# Nanobody design against a bacterial four helix bundle protein

Target sequence: MLKNYRELKVWQKSYKLCLDIYHATEGFPKEERYGLSQQIRRAAVSVPSNIAEGYGRRTTQQYIHALYLAYGSLCELETQLMLCHDLKYLESIKHKNLHMSLKETERMLKAPIKSLEALEKSRSS

Starting nanobody (VHH), numbered sequentially rather than by an antibody scheme: QVQLQESGGGLVQAGGSLRLSCAASGSISSFNVVGWYRQAPGKLRELVAAILDGRILEYADSVKGRFTISRDNAKNTVYLQMNSLKAEDTAVYYCNAYGLADDEVHSYWGQGTQVTVSS

Predicted complex (target, then binder):
């Protein structure tokens, strides 16, 4: 079964980032409850969710695809964090800390993607 | 800086078993693909098995059912358990890891360990 995905460092990091996003958005304006607050939380949840789903997939290519979906959600999240900062919903210190956590998660997600692609490329020739 | 050190090679009788170890130092982590390759004299290097974290990615058809790749994250070590060894398994076995540095993927190789299967 899928019990081993919780041991993945990238899953653990993305899960923590998701929790941090939920905490950071608690103080957003009430008018954003069903707007930016909801959207950014959805993107944040999608990252560890796609990593976990991909881990359970049968083929390497299916795993790569799921990891790319997680990467796309990270890009969406990064865009939304920039909006939160520019709209003054996040103070500069909180924004910087979340951005650093996001970039670390991005590096940890790029590594398996690029590693898997390099392996697939070495086999197809 | 990443360093890979293979161990566990040697001389073994056909039908026997060996366990190869690949110990990683530096920034190799469980999210990097690690593979075992082998190269017999006069042949091209071939992938034997690959793993990412605890997910087994691939075995060469010639070793399926006989070889098992595994990872011990606590020791940062990847193993290749080789059972029912045949003379055709004689080769230098290399550990390979793909790592990300400066947003570029890099390939790291160990020095190799000789496996010789006698009849």
């Amino acid at each position: 079964m899928l019990k081993n995905y919780r041991e993945l460092k990238v899953w653990q990091k993305s899960y923590k980032l998701c929790l941090d996003i939920y905490h950071a958005t608690e103080g957003f304006p009430k008018e954003e409850r069903y707007g930016l607050s909801q959207q950014i939380r959805r993107a944040a949840v999608s990252v560890p969710s796609n990593i976990a789903e991909g881990y359970g997939r049968r083929t390497t290519q299916q795993y790569i695809h799921a990891l790319y979906l997680a990467y796309g959600s990270l890009c969406e999240l990064e865009t939304q964090l920039m909006l939160c900062h520019d709209l003054k919903y996040l103070e500069s210190i909180k924004h910087k800390n979340l951005h650093m956590s996001l970039k670390e998660t991005e590096r940890m997600l790029k590594a398996p993607i690029k590693s898997l692609e390099a392996l697939e490329k070495s086999r197809s020739s | 800086q990443v360093q890979l050190q293979e161990s566990g090679g040697g001389l073994v009788q056909a039908g026997g078993s060996l366990r190869l170890s690949c110990a990683a130092s530096g920034s190799i982590s469980s999210f990097n693909v690690v593979g075992w390759y082998r190269q017999a004299p006069g042949k091209l290097r071939e992938l034997v098995a690959a793993i990412l974290d605890g997910r087994i990615l691939e075995y060469a058809d010639s070793v399926k059912g006989r070889f098992t790749i595994s990872r011990d994250n606590a020791k940062n070590t990847v193993y290749l358990q080789m059972n029912s060894l045949k003379a055709e398994d004689t080769a230098v076995y290399y550990c390979n890891a793909y790592g990300l540095a400066d947003d570029e993927v890099h390939s790291y190789w160990g020095q190799g360990t000789q496996v010789t299967v006698s009849s």

All structures and binding effects here are computed predictions, with no experimental measurement behind them.

## Trial 1: D53W and Y98Q

In the starting design, the first reference, Asp53 in CDR2 touches target Leu8. Tyr98 in CDR3 lies against target Ser115, Ala118 and Leu119, and its backbone hydrogen-bonds to Ser115. The pair of substitutions is predicted to be harmful. No reliable pose emerges, so neither change can be singled out.

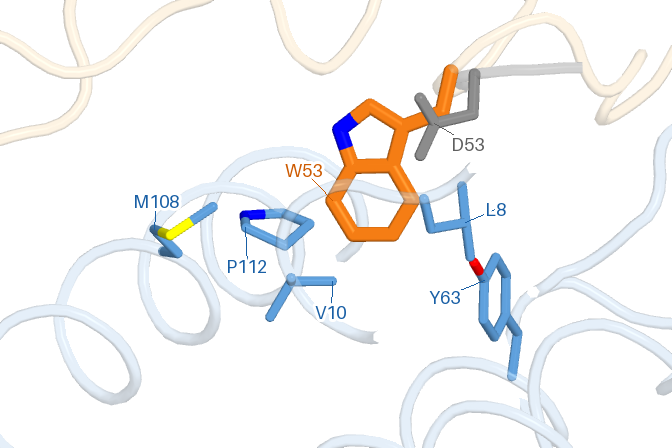
D53W near target Leu8, Tyr63 and Pro112, with the old side chain gray, the new one orange and target residues blue. Only one of the repeated predictions is pictured each time, with dashes for its possible hydrogen bonds; the text follows the consensus of the predictions, so the two can differ.

## Trial 2: L57A

Leu57 in CDR2 rests against target Leu116 and Leu119. Trimming it to alanine is predicted to diminish binding, and leaves the pose uncertain. A methyl group is probably too short to cover this hydrophobic patch.

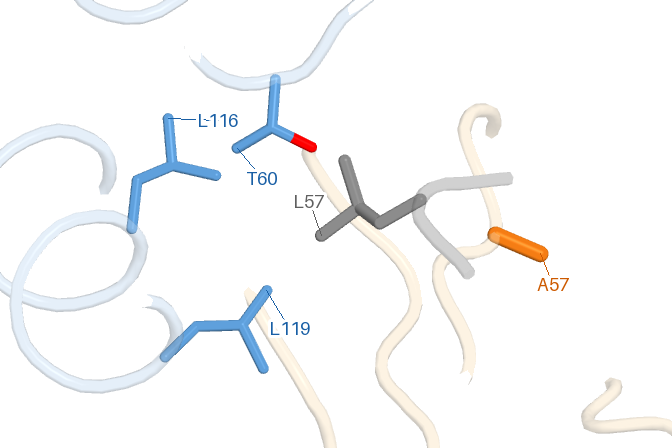
L57A with target Thr60, Leu116 and Leu119.

## Trial 3: R55L and Y98K

Arg55 in CDR2 touches target Tyr55 and Tyr63 and hydrogen-bonds to the backbone of target Tyr55, Arg57, Arg58 and Thr59. Tyr98 lies along the target helix from Ser115 to Leu119. The variant is superior by the score and becomes the reference.

The pose shifts. Leu55 keeps both tyrosine contacts without the hydrogen bonds, and Lys98 lies on target Ala118 and Leu119. Binder Glu58 gains a hydrogen bond to target Thr60 but approaches the like-charged Glu120. Either substitution, or the shift itself, could explain the gain.

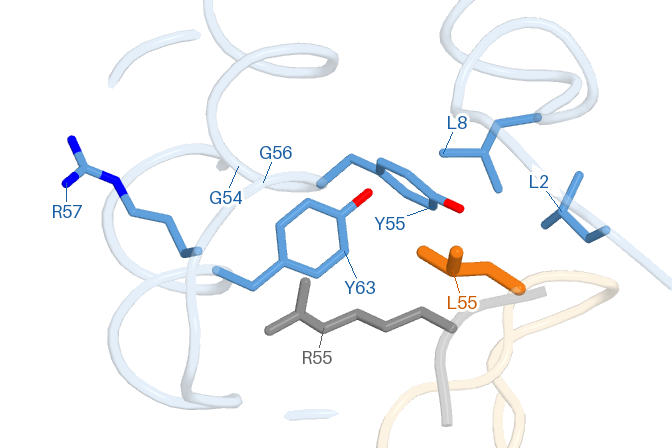
R55L with target Tyr55, Arg57 and Tyr63.

## Trial 4: L100Y

Leu100 in CDR3 contacts target Lys110, Ala111 and Lys114. Tyrosine here is predicted to boost binding and is carried forward. It meets the same residues, while binder Ala50 picks up target Leu119. The broad ring likely covers the alanine and the aliphatic stems of the lysines more fully.

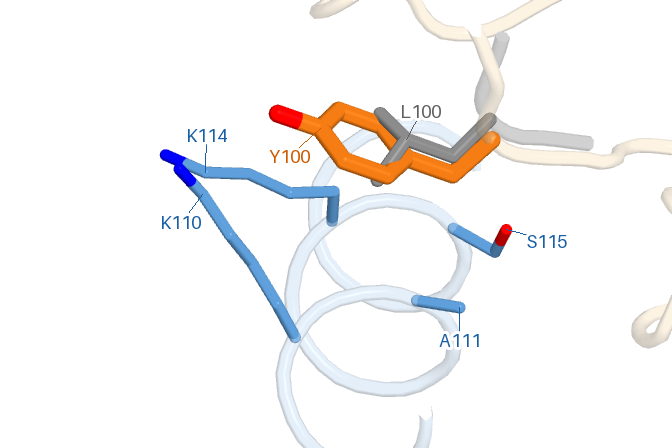
L100Y with target Lys110, Ala111 and Lys114.

## Trial 5: I56M and E58Y

In CDR2, Ile56 has no lasting target contact. Glu58 forms a salt bridge with target Arg123, hydrogen-bonds to Thr60 and sits near Glu120. Replacing both is predicted to be very harmful, and the complex cannot be modelled reliably. Losing the salt bridge is a plausible cause, though the methionine may contribute.

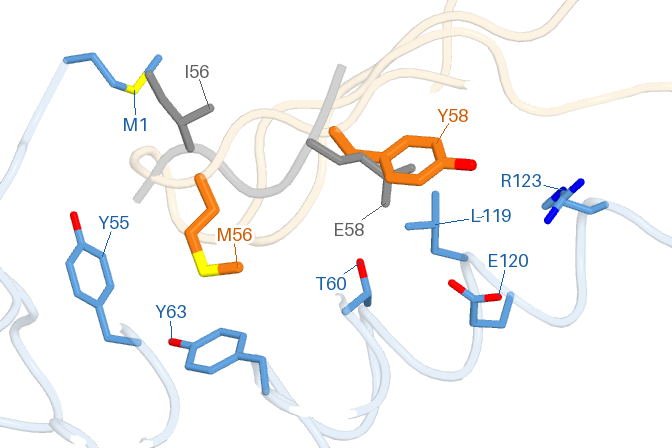
E58Y and I56M with target Thr60, Tyr63, Glu120 and Arg123.

## Trial 6: V33I and L52F

Val33 in CDR1 touches target Ser115, Leu116 and Leu119, while Leu52 in CDR2 touches target Tyr63 and Pro112. By the score, this variant is inferior. Ile33 keeps the same partners, and Phe52 trades Tyr63 for target Leu8. One or both sites may already be comfortably filled.

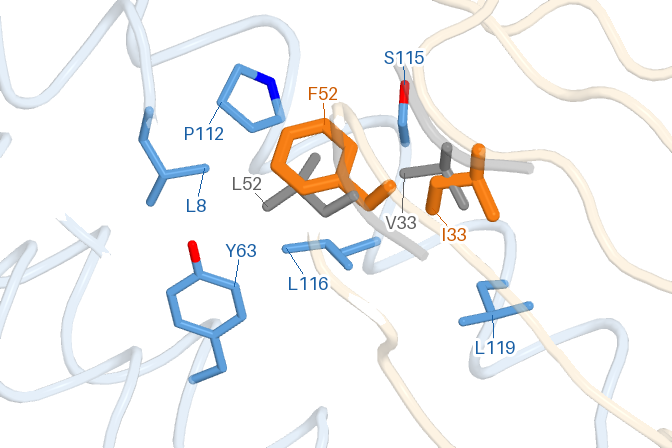
V33I and L52F with target Leu8, Tyr63, Pro112, Ser115, Leu116 and Leu119.

## Trial 7: L55R

Binder Leu55, which lies against target Tyr55 and Tyr63, reverts to arginine. This is predicted to diminish binding. Arg55 keeps both contacts and bonds to the backbone of target Tyr55 and Arg57, but binder Lys98 loses a hydrogen bond to target Ser122. In this background, the added bonds may not repay that loss and the cost of partly burying a charge.

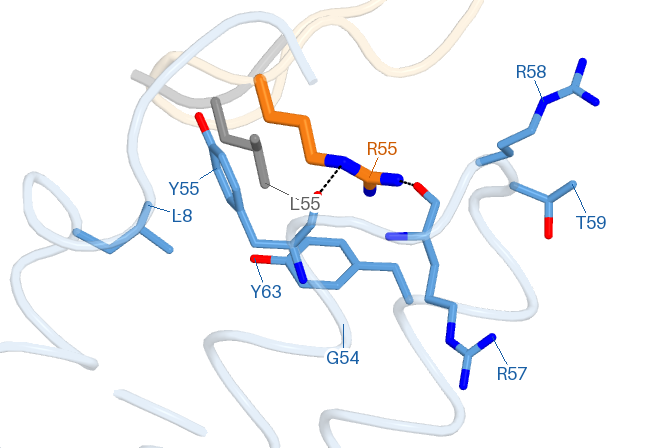
L55R with target Tyr55, Arg57 and Tyr63.

## Trial 8: N32G

Asn32 in CDR1 hydrogen-bonds to target Ser115. Removing its side chain is predicted to be harmful. Gly32 only grazes the serine, which bonds to the backbone of binder Val33 instead. Binder Leu47 and Ala50 lose target Leu119, and Glu58 loses its bond to target Thr60. Here these losses apparently outweigh fresh contacts with target Leu8 and Arg123.

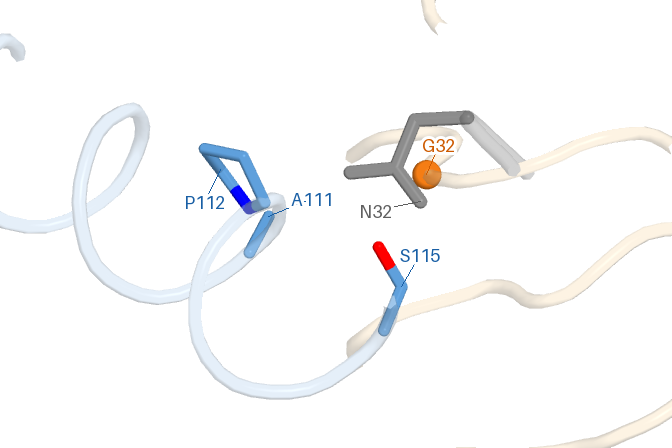
N32G with target Ala111, Pro112 and Ser115.

## Trial 9: G99R and Y100L

In CDR3, Gly99 skims target Ser115, and Tyr100 covers target Lys110, Ala111 and Lys114. The variant is inferior by the score. Arg99 finds no new partner, Leu100 keeps the tyrosine's partners, and binder Asn32 loses its bond to Ser115. Giving up the ring probably contributes, as trial 4 suggests.

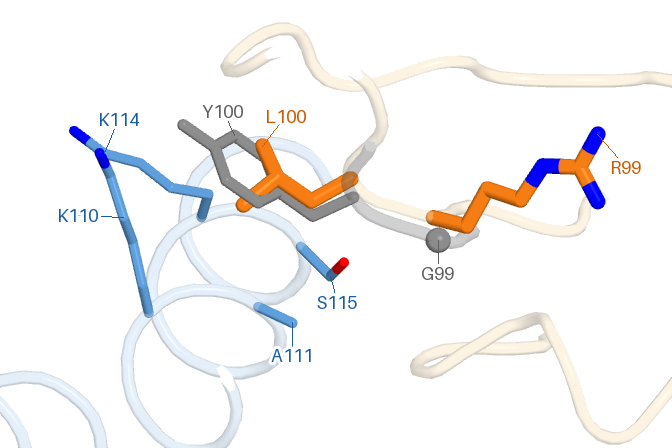
Y100L and G99R with target Lys110, Ala111, Lys114 and Ser115.

## Trial 10: L52W and I56F

Binder Leu52 touches target Tyr63 and Pro112, while Ile56 has no consistent partner. Aromatic residues at both positions are predicted to diminish binding. Trp52 additionally reaches target Leu8 and Leu116, and Phe56 meets Tyr63, but binder Leu57 loses Leu116. The rings may displace useful packing even as they add contacts.

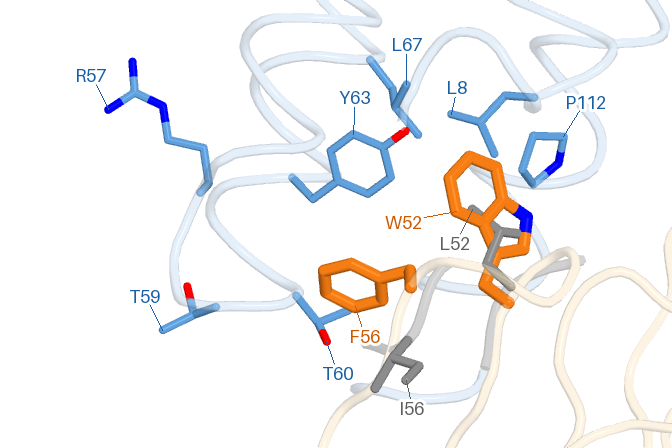
L52W and I56F with target Leu8, Tyr63 and Pro112.

## Trial 11: L57N and Y100K

Binder Leu57 rests on target Leu116, and Tyr100 on target Lys110, Ala111 and Lys114. The substitutions are predicted to diminish binding sharply. The nanobody adopts a different pose, with Asn57 making no stable contact and Lys100 just brushing target Arg107. Asparagine likely suits the leucine patch poorly, and lysine would face like charges in the old pose.

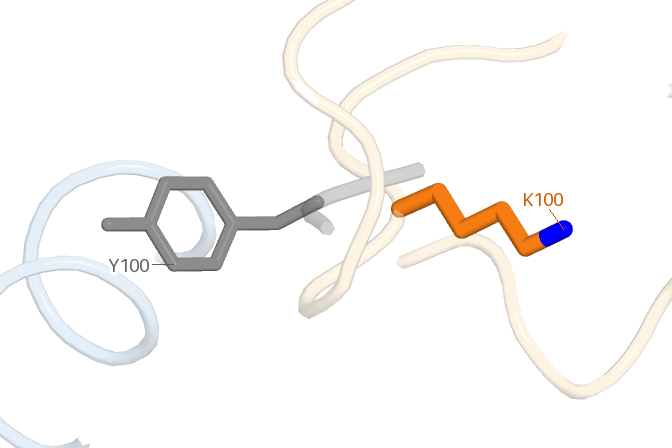
Y100K, with the old binder laid onto the new pose and no target residue close enough to draw.

## Trial 12: L52F and L55I

Both binder leucines touch target Tyr63, with Leu52 also on Pro112 and Leu55 on Tyr55. This pair is inferior by the score. Phe52 adds target Leu116, while Ile55 exchanges Tyr63 for target Leu8. Every aromatic tried at position 52 has now fared worse, though always alongside another substitution.

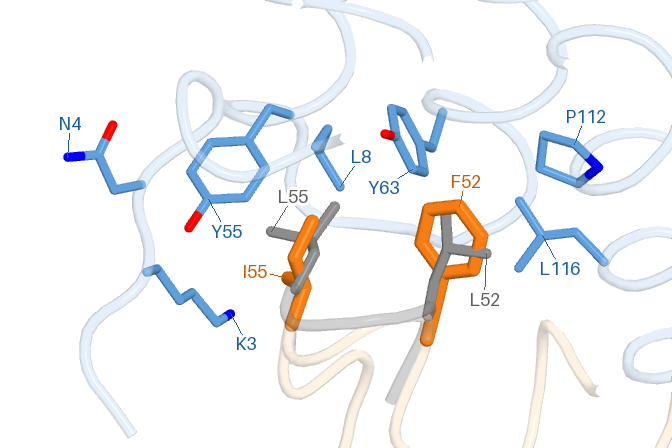
L55I and L52F with target Leu8, Tyr55, Tyr63, Pro112 and Leu116.

## Trial 13: G54F and Y100D

Gly54 in CDR2 makes no regular target contact, while Tyr100 lies across target Lys110, Ala111 and Lys114. The combination is predicted to be strongly harmful and yields no trustworthy pose. Aspartate complements the lysines in charge but may lack the surface this site needs. Phenylalanine could also crowd the CDR2 turn.

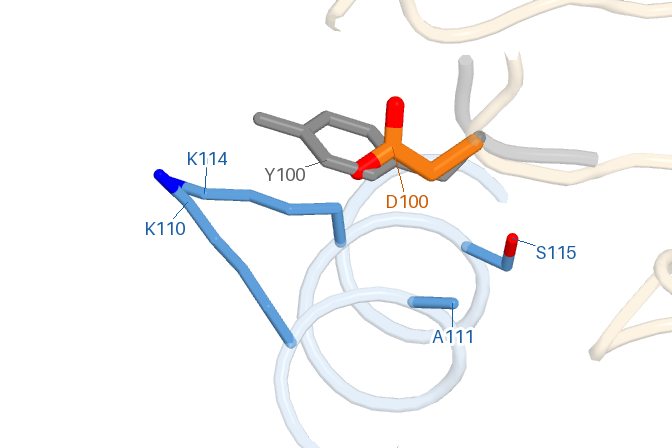
Y100D, with the variant laid onto the earlier design's pose beside target Lys110, Ala111 and Lys114.

## Trial 14: N32G, V34M, G54N and L55R

Binder Asn32 bonds to target Ser115, and Leu55 touches target Tyr55 and Tyr63. Neither Val34 in CDR1 nor Gly54 has a steady partner. Together, the four substitutions are predicted to boost binding, and the variant becomes the reference.

Asn54 hydrogen-bonds to target Glu7, Tyr55 and the Asn4 backbone, and its own backbone also bonds to that tyrosine. Arg55 bonds to the backbone of target Tyr55 and Arg57. Gly32 grazes Ser115, which now bonds to the backbone of binder Val33, and Met34 stays out of contact. Several binder contacts with target Leu119 disappear.

N32G and L55R each fared worse alone, so their effects may depend on context. The Asn54 network is the likeliest source of the gain, although no variant isolates it.

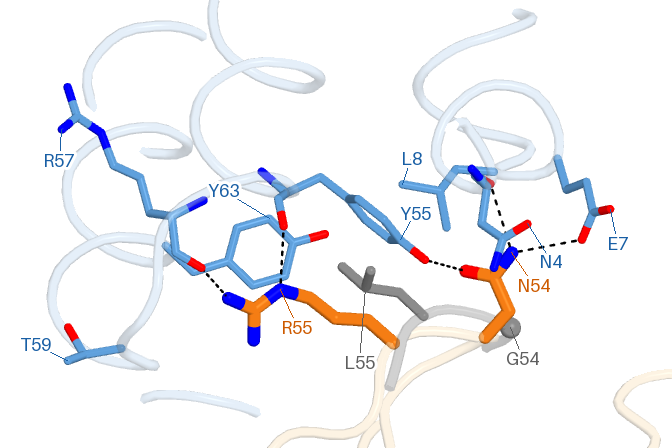
L55R and G54N with target Asn4, Glu7, Tyr55, Arg57 and Tyr63.

## Trial 15: K98R and G99V

Binder Lys98 lies on target Ala118 and Leu119, while Gly99 now has no persistent contact. The pair is predicted to be helpful and joins the reference.

Arg98 keeps that packing, hydrogen-bonds to target Ser122 and bonds through its backbone to Ser115. Binder Val33 regains target Leu119, although binder Asp103 loses a salt bridge with target Lys110. Arginine's longer reach may explain the gain. Val99 has no steady partner but could stiffen the loop.

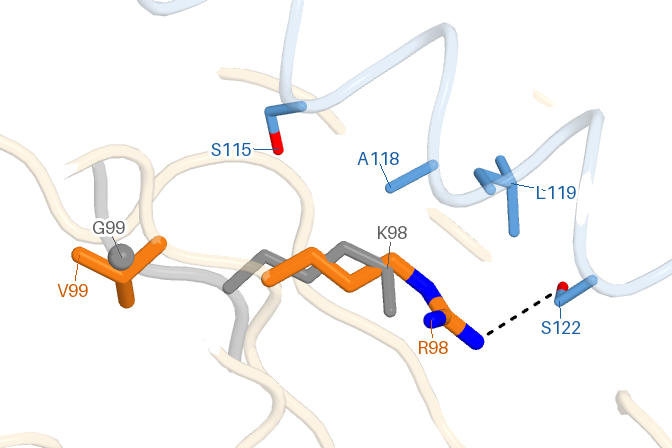
K98R and G99V with target Ser115, Ala118, Leu119 and Ser122.

## Trial 16: N54D, R98Y, V99R and Y100L

Binder Asn54 bonds to target Asn4, Glu7 and Tyr55. Arg98 bonds to target Ser115 and Ser122, Val99 has no steady partner, and Tyr100 covers target Lys110, Ala111 and Lys114. The variant is far inferior by the score.

Asp54 retains only target Tyr55, probably because its carboxylate cannot donate hydrogen bonds and repels Glu7. Tyr98 loses both serine bonds, Arg99 finds no partner, and Leu100 swaps Lys114 for target Arg107. Binder Asp103 regains its salt bridge with Lys110, apparently without making up for these losses.

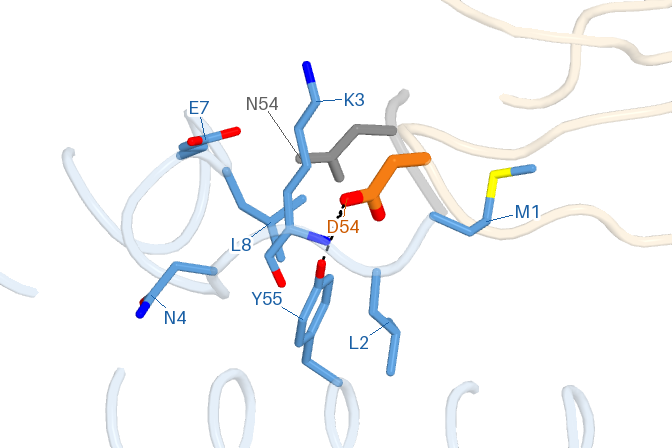
N54D with target Asn4, Glu7 and Tyr55.

## Trial 17: R55P and E58Q

Binder Arg55 touches target Tyr55 and Tyr63 and bonds to the backbone of target Tyr55 and Arg57. Binder Glu58 pairs with target Arg123, close to Glu120. Changing both is predicted to diminish binding greatly.

Pro55 keeps only target Tyr55, and neighboring binder Asn54 loses its side-chain hydrogen bonds, suggesting that proline distorts the turn. Gln58 bonds to target Thr60, Glu120 and Arg123 but cannot form the salt bridge.

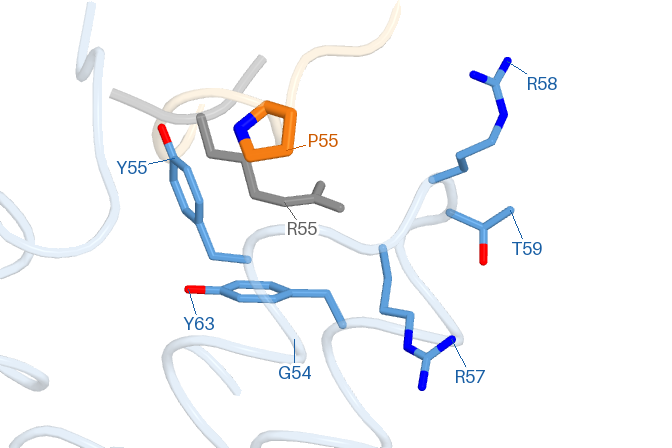
R55P with target Tyr55, Arg57 and Tyr63.

## The final design

The best design is the reference from trial 15. It is far superior to the start by the score, and its interface is predicted with confidence. It differs from the start by N32G, V34M, G54N, Y98R, G99V and L100Y.

Final sequence: QVQLQESGGGLVQAGGSLRLSCAASGSISSFGVMGWYRQAPGKLRELVAAILDNRILEYADSVKGRFTISRDNAKNTVYLQMNSLKAEDTAVYYCNARVYADDEVHSYWGQGTQVTVSS

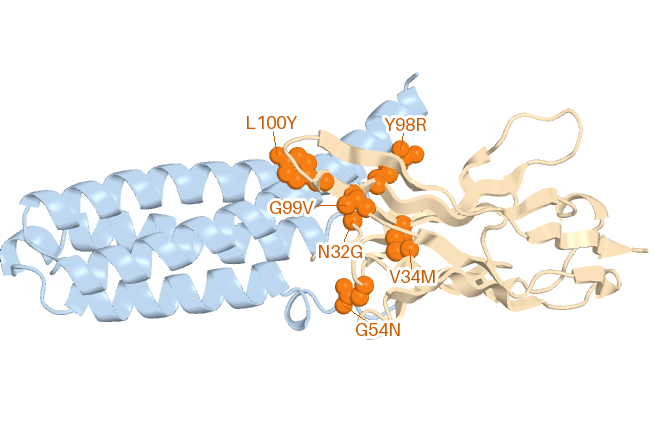
The whole final complex, target pale blue and binder pale orange, with side chains that differ from the start as orange spheres.

## What this target wants from a binder

Along the target helix from Lys110 to Arg123, the predictions favor nonpolar cover with polar anchors. Binder Val33, Leu52 and Leu57 supply aliphatic packing around target Leu116. Tyr100, the one gain traced to a single substitution, lays a ring across target Lys110, Ala111 and Lys114, with binder Val105 also meeting Lys114. A long basic residue at binder position 98 covers target Ala118 and Leu119 and can reach Ser122. An acid at binder position 58 pairs with target Arg123.

Around target Glu7 and Tyr55, the predictions favor a neutral hydrogen-bond donor such as binder Asn54. Binder position 55 can be leucine or arginine depending on its surroundings, with both reaching target Tyr55 and Tyr63.

The predictions disfavor shortening binder Leu57. With less certainty, because these changes came in combinations, they also disfavor aromatics at binder position 52, an acid or bulky ring at 54, proline at 55, a neutral residue at 58, and a charge at 99 or 100.